# Side chains at the interface of a minibinder and a TfoX domain

Our starting design was a minibinder of 64 residues that laid two helices and their adjoining loops against its target, a bacterial TfoX N-terminal domain-containing protein. Every structure and outcome here is a computed prediction, untested by experiment.

The target: MAYDEEAAGRVRRCLSAIEGVTEIRMMGGLVFCVNGHMCCGVTGPALMVRVGPDRHAGALAEPSVRPLDIGGGRRPRAFVCVDPAGYADDAALAAWVGRGLAFVGSLAPKKTRQPKKRKPGTGG

The starting binder: SSFFSDTSWLARMIRTVQNYLENGKPVIPDDEEVAGLSPEEQEELLEQMVDVAEDLLEELEEED

Predicted starting complex, target first:
């Protein structure tokens, strides 16, 4: 287990009323996707949150927030990591999860798991 | 440990996805949670990893 299961349970409860949530246990973390879009996740003790590129700098200015690094110094512009002090309070955790939900809710044209080519007679 | 930071699995996951996209059926990393999955379940996980990797790689921060 490479992620804090208590933190994951708290995130799951924040998402309990949200439709289309998928949890994906990936090698060393837990990712919460909403309608196929990565929304947030837990890696080690940290919370990953997809705040979006427009909100990234503002989020990084908050206490206990740091850039997400995905190896080789690559830092997704839409994501931050929140260390435990930053989400210790239930209201703070819910607010961070809500930021992820707000960003993912703004995504209309993104196709994450759909066929590369639209098939006739589906979802038309 | 800080050498294997809490996000080191992301680099491995992305490499796995890149191999899959280039070579078809890459070896899924040896992980106890994966070892019990059927071939169909492993393929589903790999497709989910593709979705997550695409979201992470969509935009990368410019260096100062």
């Amino acid at each position: 287990m490479a992620y804090d299961e208590e933190a994951a349970g708290r995130v799951r409860r924040c998402l309990s009323a949200i439709e289309g949530v998928t949890e994906i246990r990936m090698m060393g973390g837990l990712v919460f996707c909403v309608n196929g879009h990565m929304c947030c996740g837990v890696t080690g003790p940290a919370l990953m949150v997809r705040v979006g590129p427009d909100r990234h700098a503002g989020a990084l200015a908050e206490p206990s927030v740091r850039p997400l690094d995905i190896g080789g110094g690559r830092r997704p512009r839409a994501f931050v990591c929140v260390d435990p002090a930053g989400y210790a309070d239930d209201a703070a955790l819910a607010a961070w999860v809500g930021r992820g939900l707000a960003f993912v809710g703004s995504l209309a044209p993104k196709k994450t798991r759909q066929p590369k080519k639209r098939k006739p007679g589906t979802g038309g | 440990s800080s050498f294997f930071s809490d996000t080191s699995w992301l680099a491995r996951m992305i490499r796995t996805v890149q191999n899959y996209l280039e070579n078809g059926k890459p070896v899924i990393p040896d992980d106890e949670e994966v070892a019990g999955l059927s071939p169909e379940e492993q393929e589903e996980l790999l497709e989910q990893m593709v979705d997550v990797a695409e979201d992470l790689l969509e935009e990368l921060e410019e260096e100062d």

On the binder's first helix, W9 and M13 lay against target M26 and M27, while L10 and I14 met target I70. On the second, V52 touched target M26, D55 paired with target R50 and K110, and L56 rested among target M38, P76 and F79. The binder's tail then ran alongside target R75 and R77, backbone to backbone.

Each mutant was compared with the parent sequence, meaning the best design up to that point.

## L56S

Given L56S, the binder was predicted to bind far worse. The leucine had sat on a hydrophobic patch of target M38, P76 and F79, and with serine the binder could not be placed reliably. A small hydroxyl side chain probably left that patch poorly covered.

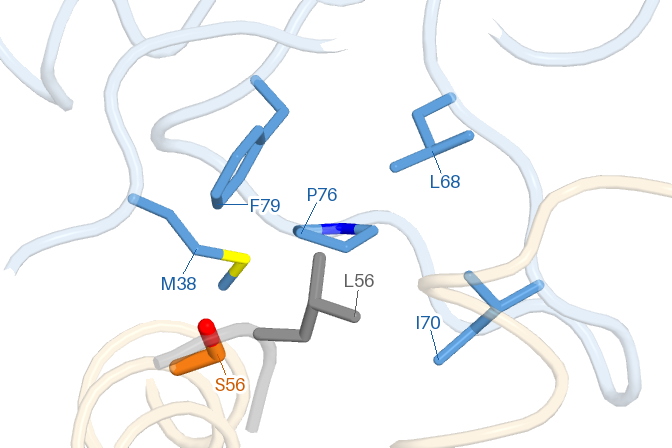
L56S beside target M38, P76 and F79, with the old side chain gray, the new one orange and target residues blue. Only one of the repeated predictions is pictured each time, with dashes for its possible hydrogen bonds; the text counts only contacts that most of the models share.

## E47Q, Q48W and E54H

Per the model, E47Q, Q48W and E54H together lowered affinity sharply. On the second helix, Q47 leaned on target R113, and W48 spread from target I24 onto C33 and G36. However, H54 lost a faint contact with target K110, and binder D51 stopped packing against target R113. These shifts did not readily explain so large a loss.

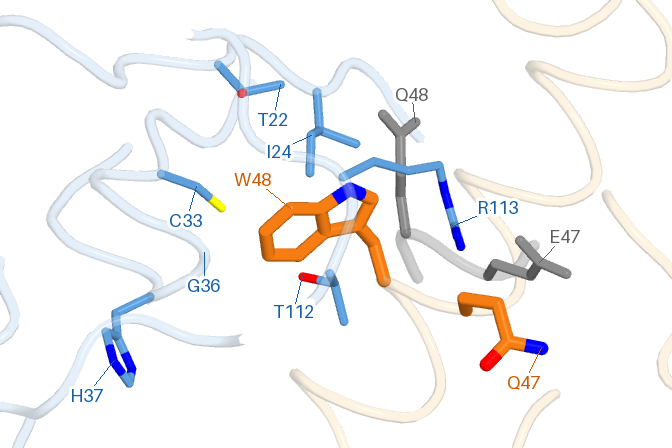
Q48W and E47Q near target I24, C33, G36 and R113.

## I14W

The binder bearing I14W was computed to stick far less well than the parent sequence. The isoleucine, on the first helix, had rested against target I70, whereas the mutant found no dependable placement. Tryptophan is also hydrophobic, so its bulk or shape was the likelier problem.

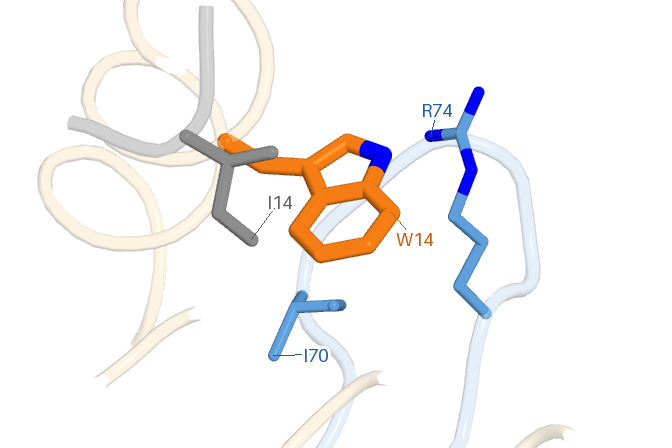
I14W beside target I70 and R74.

## D31N, E47L and E63D

All told, the D31N, E47L and E63D mutant showed about the same predicted binding, and was set aside. Binder L47 settled against target R113 and P115, while binder D51 lost its packing on R113, perhaps an even trade. In the binder's loops, N31 still only grazed target M27, and D63 lost a marginal contact with target G73.

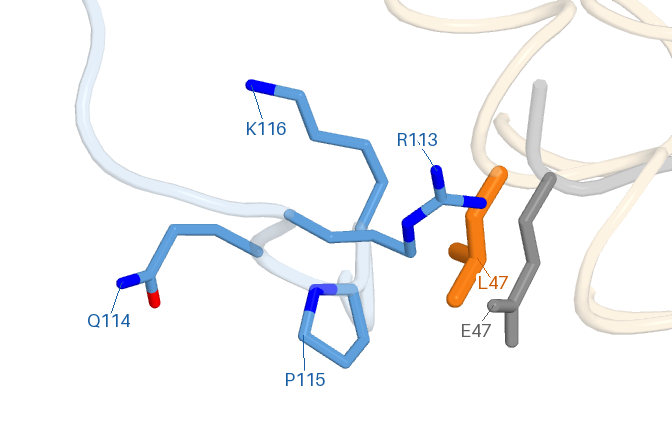
E47L alongside target R113, Q114, P115 and K116.

## D6P, W9M and D51G

The D6P, W9M and D51G form gripped the target more tightly in the model, and became the parent sequence. Binder D6 had made a backbone hydrogen bond to target T43 and a salt bridge with target R66. Proline instead nestled against target T43, A46, M48 and C81, a largely nonpolar surface suited to its ring.

Binder M9 gave up tryptophan's hydrogen bond to target T43, but kept most of its neighbours and reached target M48. Binder G51 exchanged a salt bridge with target R113 for a backbone hydrogen bond to target K110. Better packing of the first helix was a plausible cause, though no single replacement could take the credit.

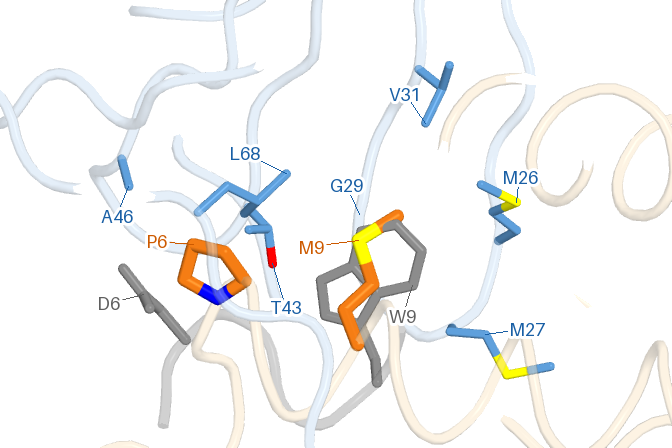
W9M and D6P among target M26, M27, T43 and A46.

## I14E, E44D and E54M

With I14E, E44D and E54M included, the binder was expected to fall far short of the parent sequence. No trustworthy arrangement emerged. Binder I14 had covered target I70, E44 had touched target P115, and E54 had formed salt bridges with target K110 and R113. Putting a charge against I70 and removing those bridges could both have hurt.

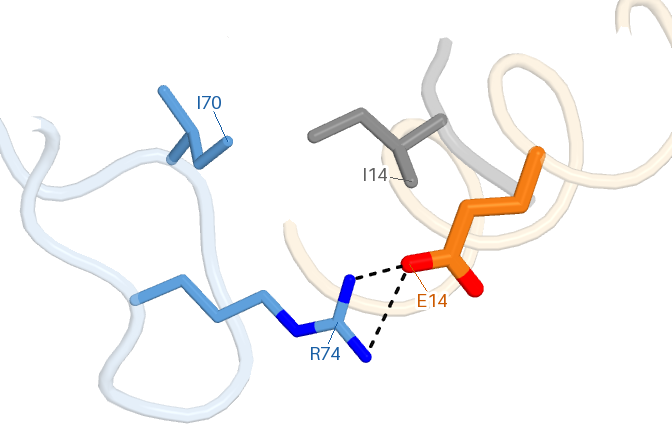
I14E next to target I70 and R74.

## E43R, V52I and E59D

Given E43R, V52I and E59D, the binder was predicted to bind much as before, and the parent sequence stayed. The larger I52 reached beyond target M26 to I24, V31 and C33, while binder R43 let go of target P115. Binder D59 kept the hydrogen bond to target R77, which ran between backbones and so needed no particular side chain.

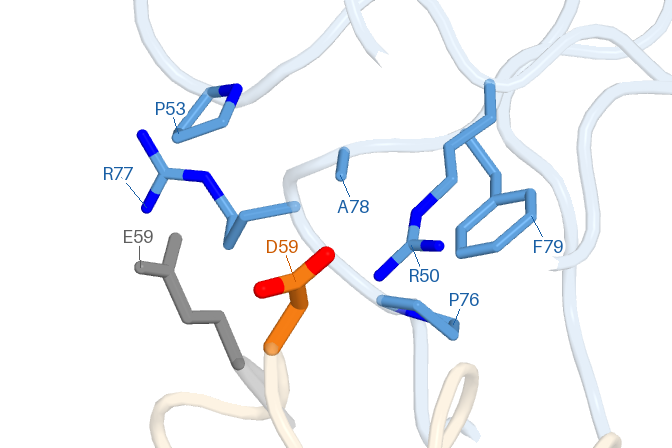
E59D near target P53, R77 and A78.

## A11S and L56I

Per the model, A11S with L56I probably left affinity about unchanged, and neither was kept. Binder S11, like the alanine, only brushed target I70. Binder I56 retained target M38, P76 and F79 and added I70. Set beside the serine result, this suggested that the patch needed hydrophobic bulk but tolerated different branching.

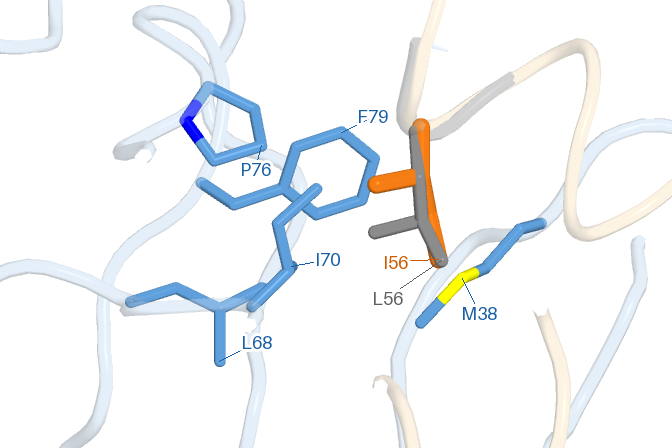
L56I among target M38, I70, P76 and F79.

## R12V, E44R and L45A

The binder bearing R12V, E44R and L45A stuck far worse than the parent sequence in the prediction. Arginine's long side chain had lain against target M27, which valine scarcely reached. Binder R44 lost target P115, and A45 lost light contacts with target I24 and R25. Uncovering M27 may have mattered, as may placing a positive charge near the target's basic tail.

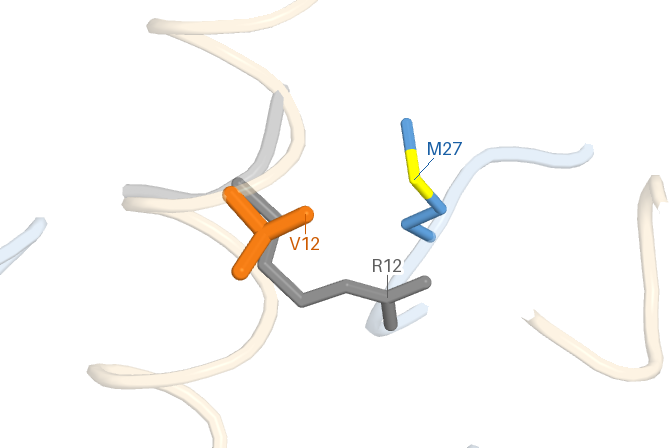
R12V beside target M27.

## F4N

All told, the F4N mutant was computed to bind about as strongly, and was not adopted at this step. Asparagine lost the phenylalanine's contact with target A2 but preserved the backbone hydrogen bond to target T43. The aromatic ring apparently contributed little.

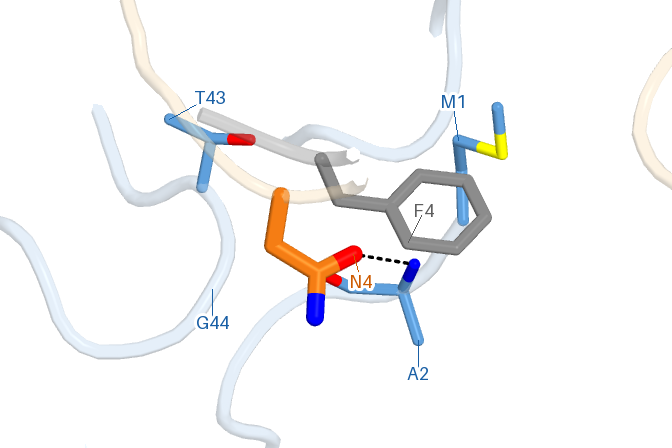
F4N near target M1, A2, T43 and G44.

## D31H, E43V and E61I

The D31H, E43V and E61I form had a far weaker predicted grip, and its position on the target was uncertain. Binder D31 had skimmed target M27 and G28, E43 had met target P115, and E61 had lain along target R75 and R77. Removing three acids may have weakened attraction to the target's basic stretches, but their effects could not be separated.

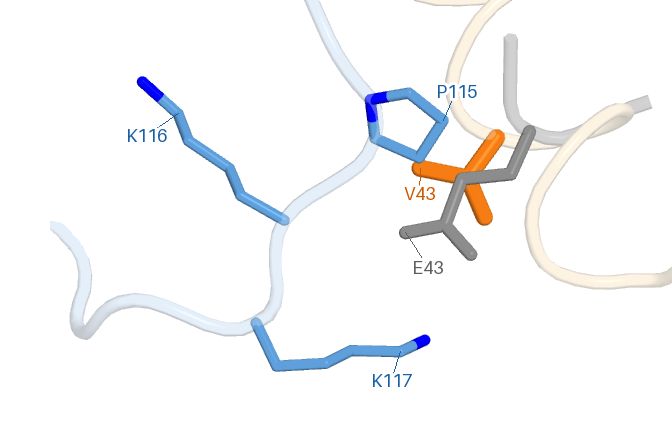
E43V near target P115, K116 and K117, with the mutant laid onto the earlier design's pose.

## E33D and A35R

With E33D and A35R included, the binder was expected to track the parent sequence closely, and the pair was dropped. In the connecting loop, D33 stayed against target R25 and added a hydrogen bond to the backbone of target G28. Binder position 35 made no lasting contact either way, and binder F4 lost its backbone bond to target T43.

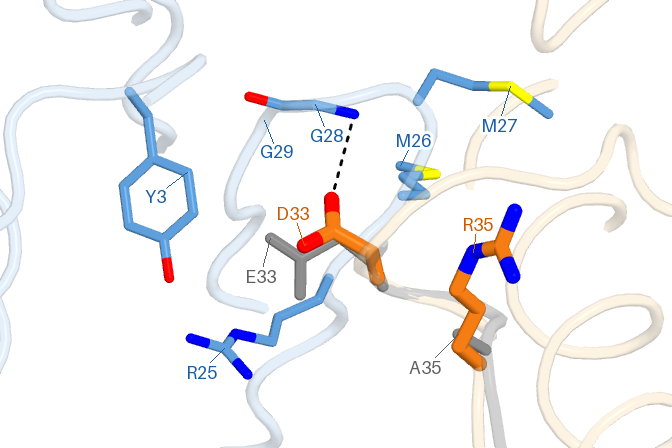
E33D and A35R with target R25, M27 and G28.

## E54F and E63A

Given E54F and E63A, the binder was predicted to bind much more weakly, with no convincing placement. Binder E63 had no stable partner, whereas E54 had paired with target K110 and R113. Phenylalanine cannot form salt bridges, which made it the likelier cause, although it was not tested alone.

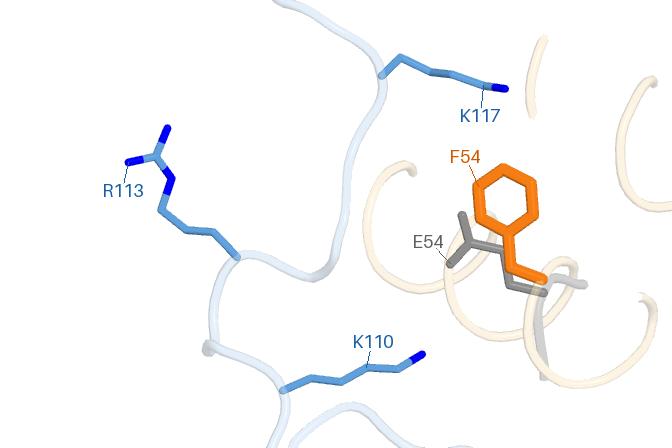
E54F near target K110, R113 and K117.

## R12W, E32Y and E43L

Per the model, R12W, E32Y and E43L greatly reduced affinity, leaving the binder without a well-defined position. Binder R12 had covered target M27 and E43 had touched target P115, while E32 had no regular contact. A rigid ring at position 12 may have fitted poorly, though the loss of two acids was another possible cause.

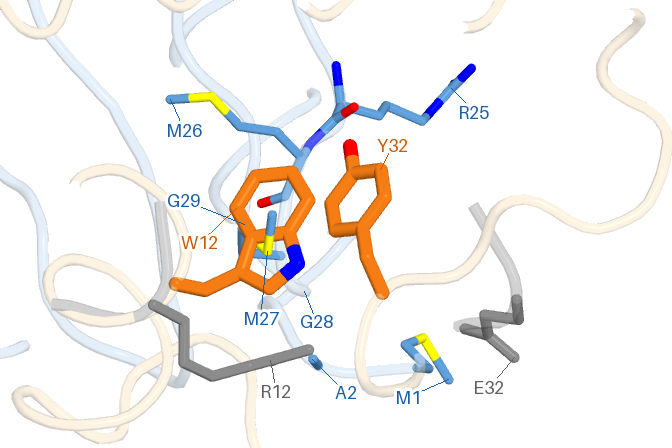
E32Y and R12W near target R25, M26 and M27, with the mutant laid onto the earlier design's pose.

## I28W

The binder bearing I28W was modelled as sticking better than the parent sequence, and took its place. Isoleucine in the connecting loop had hardly reached target M27, but tryptophan lay against it, and aromatic rings pair well with methionine's polarizable sulfur. Binder E33 also moved from target R25 to M27, hydrogen bonding to its backbone. This lone replacement probably helped by enclosing M27 more fully.

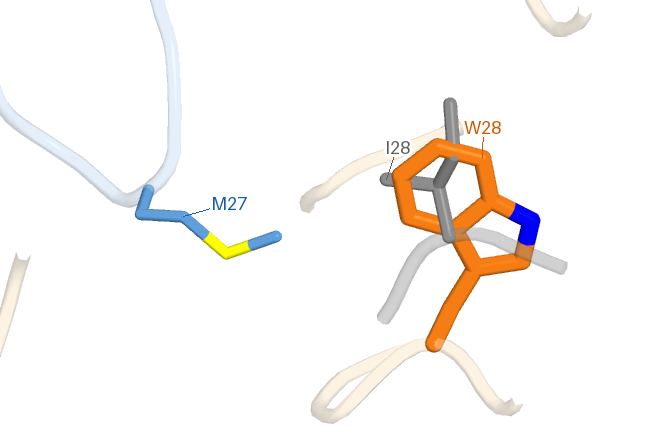
I28W beside target M27.

## F4S and M9W

All told, the F4S and M9W mutant bound more weakly in the prediction. Binder S4 lost target A2 and only grazed M1. The restored W9 regained its hydrogen bond to target T43, but binder P6 came away from target A46, M48 and C81. The bulky ring may have displaced the proline, though a contribution from serine could not be excluded.

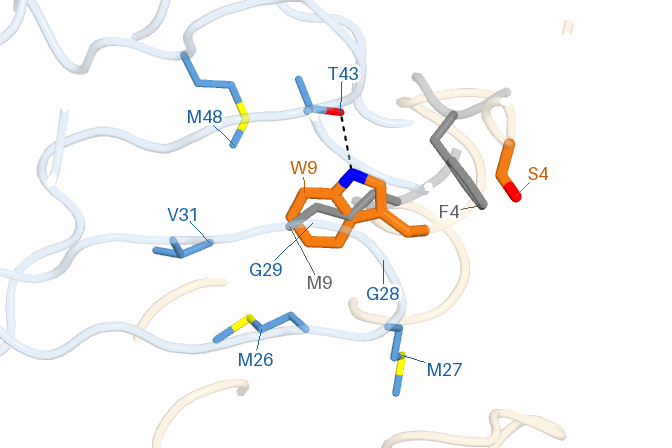
M9W and F4S with target M26, M27, T43 and M48.

## F4N and L60V

The F4N and L60V form was predicted to grip more tightly, and both replacements were carried forward. Binder N4 traded packing on target A2 for glancing contacts with M1, A2, T43 and G44. Binder V60 kept target R74 but lost R75 and P76. These contacts did not explain the gain. F4N alone had been neutral, which pointed toward L60V, but that comparison had used a different parent sequence.

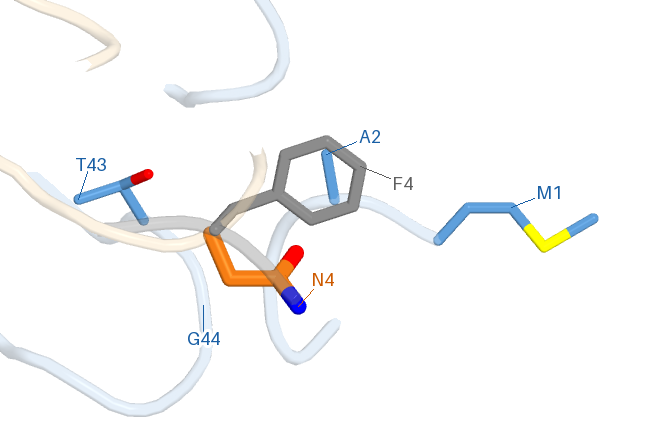
F4N beside target M1, A2, T43 and G44.

## E33D

With E33D included, the binder was expected to underperform the parent sequence. The shorter aspartate gained a salt bridge with target R25 and a hydrogen bond to the backbone of G28, but surrendered both packing and hydrogen bonding at M27. The same replacement had been tolerated alongside A35R, before W28 arrived, perhaps because glutamate then had no hold on target M27 to lose.

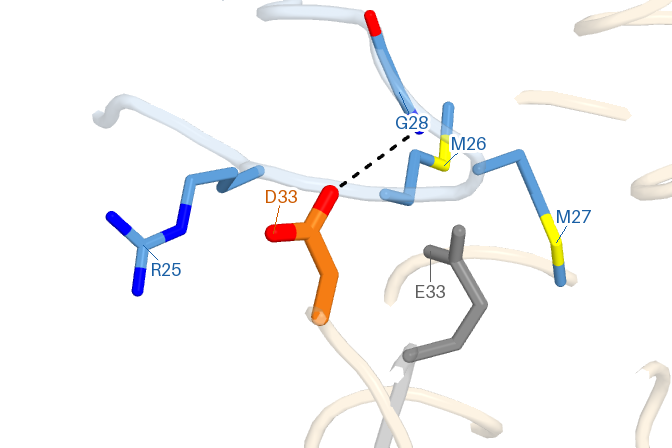
E33D near target R25, M26, M27 and G28.

## V52I

Given V52I, the binder was predicted to bind about the same, so valine remained. Isoleucine again added target I24, V31 and C33 to the contact with M26. There seemed to be room for the extra carbon, but little reward for it.

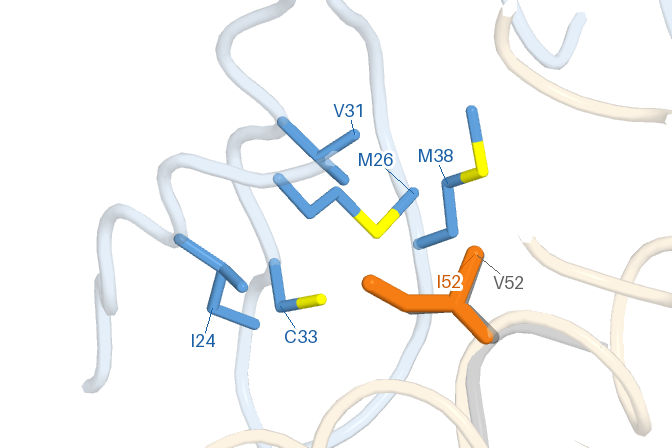
V52I among target I24, M26, V31 and C33.

## The final design and what the target favored

The best design carried F4N, D6P, W9M, I28W, D51G and L60V. It was predicted to bind far better than the start, with a confidently modelled interface.

Its sequence: SSFNSPTSMLARMIRTVQNYLENGKPVWPDDEEVAGLSPEEQEELLEQMVGVAEDLLEEVEEED

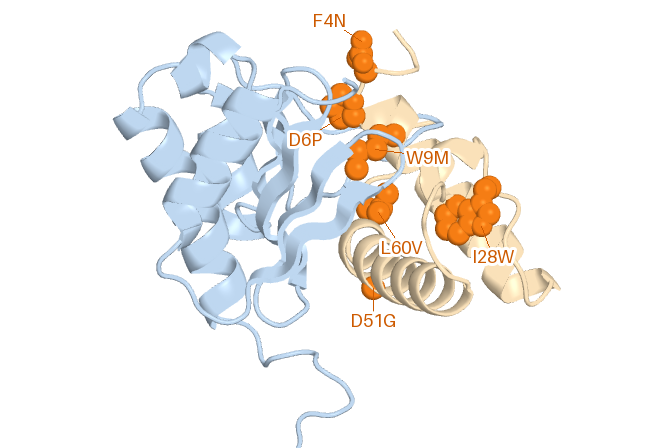
The whole final complex, with the target pale blue, the binder pale orange and side chains that differ from the start as orange spheres.

The predictions favored a binder that surrounded target M26 and M27, using M9, R12 and M13 from the first helix and W28 and E33 from the loop. The clearest evidence was for a large aromatic at position 28 and, once that was present, glutamate's reach at 33. Proline at 6 and flexible methionine at 9 were favored as part of a group with G51.

They also favored aliphatic side chains at binder position 14, against target I70, and at 56, where leucine or isoleucine covered target M38, P76 and F79. Acidic D55 and E58 on the binder paired with target R50, and the binder's tail bonded to the backbone of target R75 and R77, though neither feature was tested in isolation.

The predictions argued against tryptophan at binder position 14 and serine at 56. Less certainly, since the replacements came in groups, they disfavored a charge at 14 and the loss of binder R12 or E54. Extra contacts alone, as at position 52, were not enough to improve predicted binding.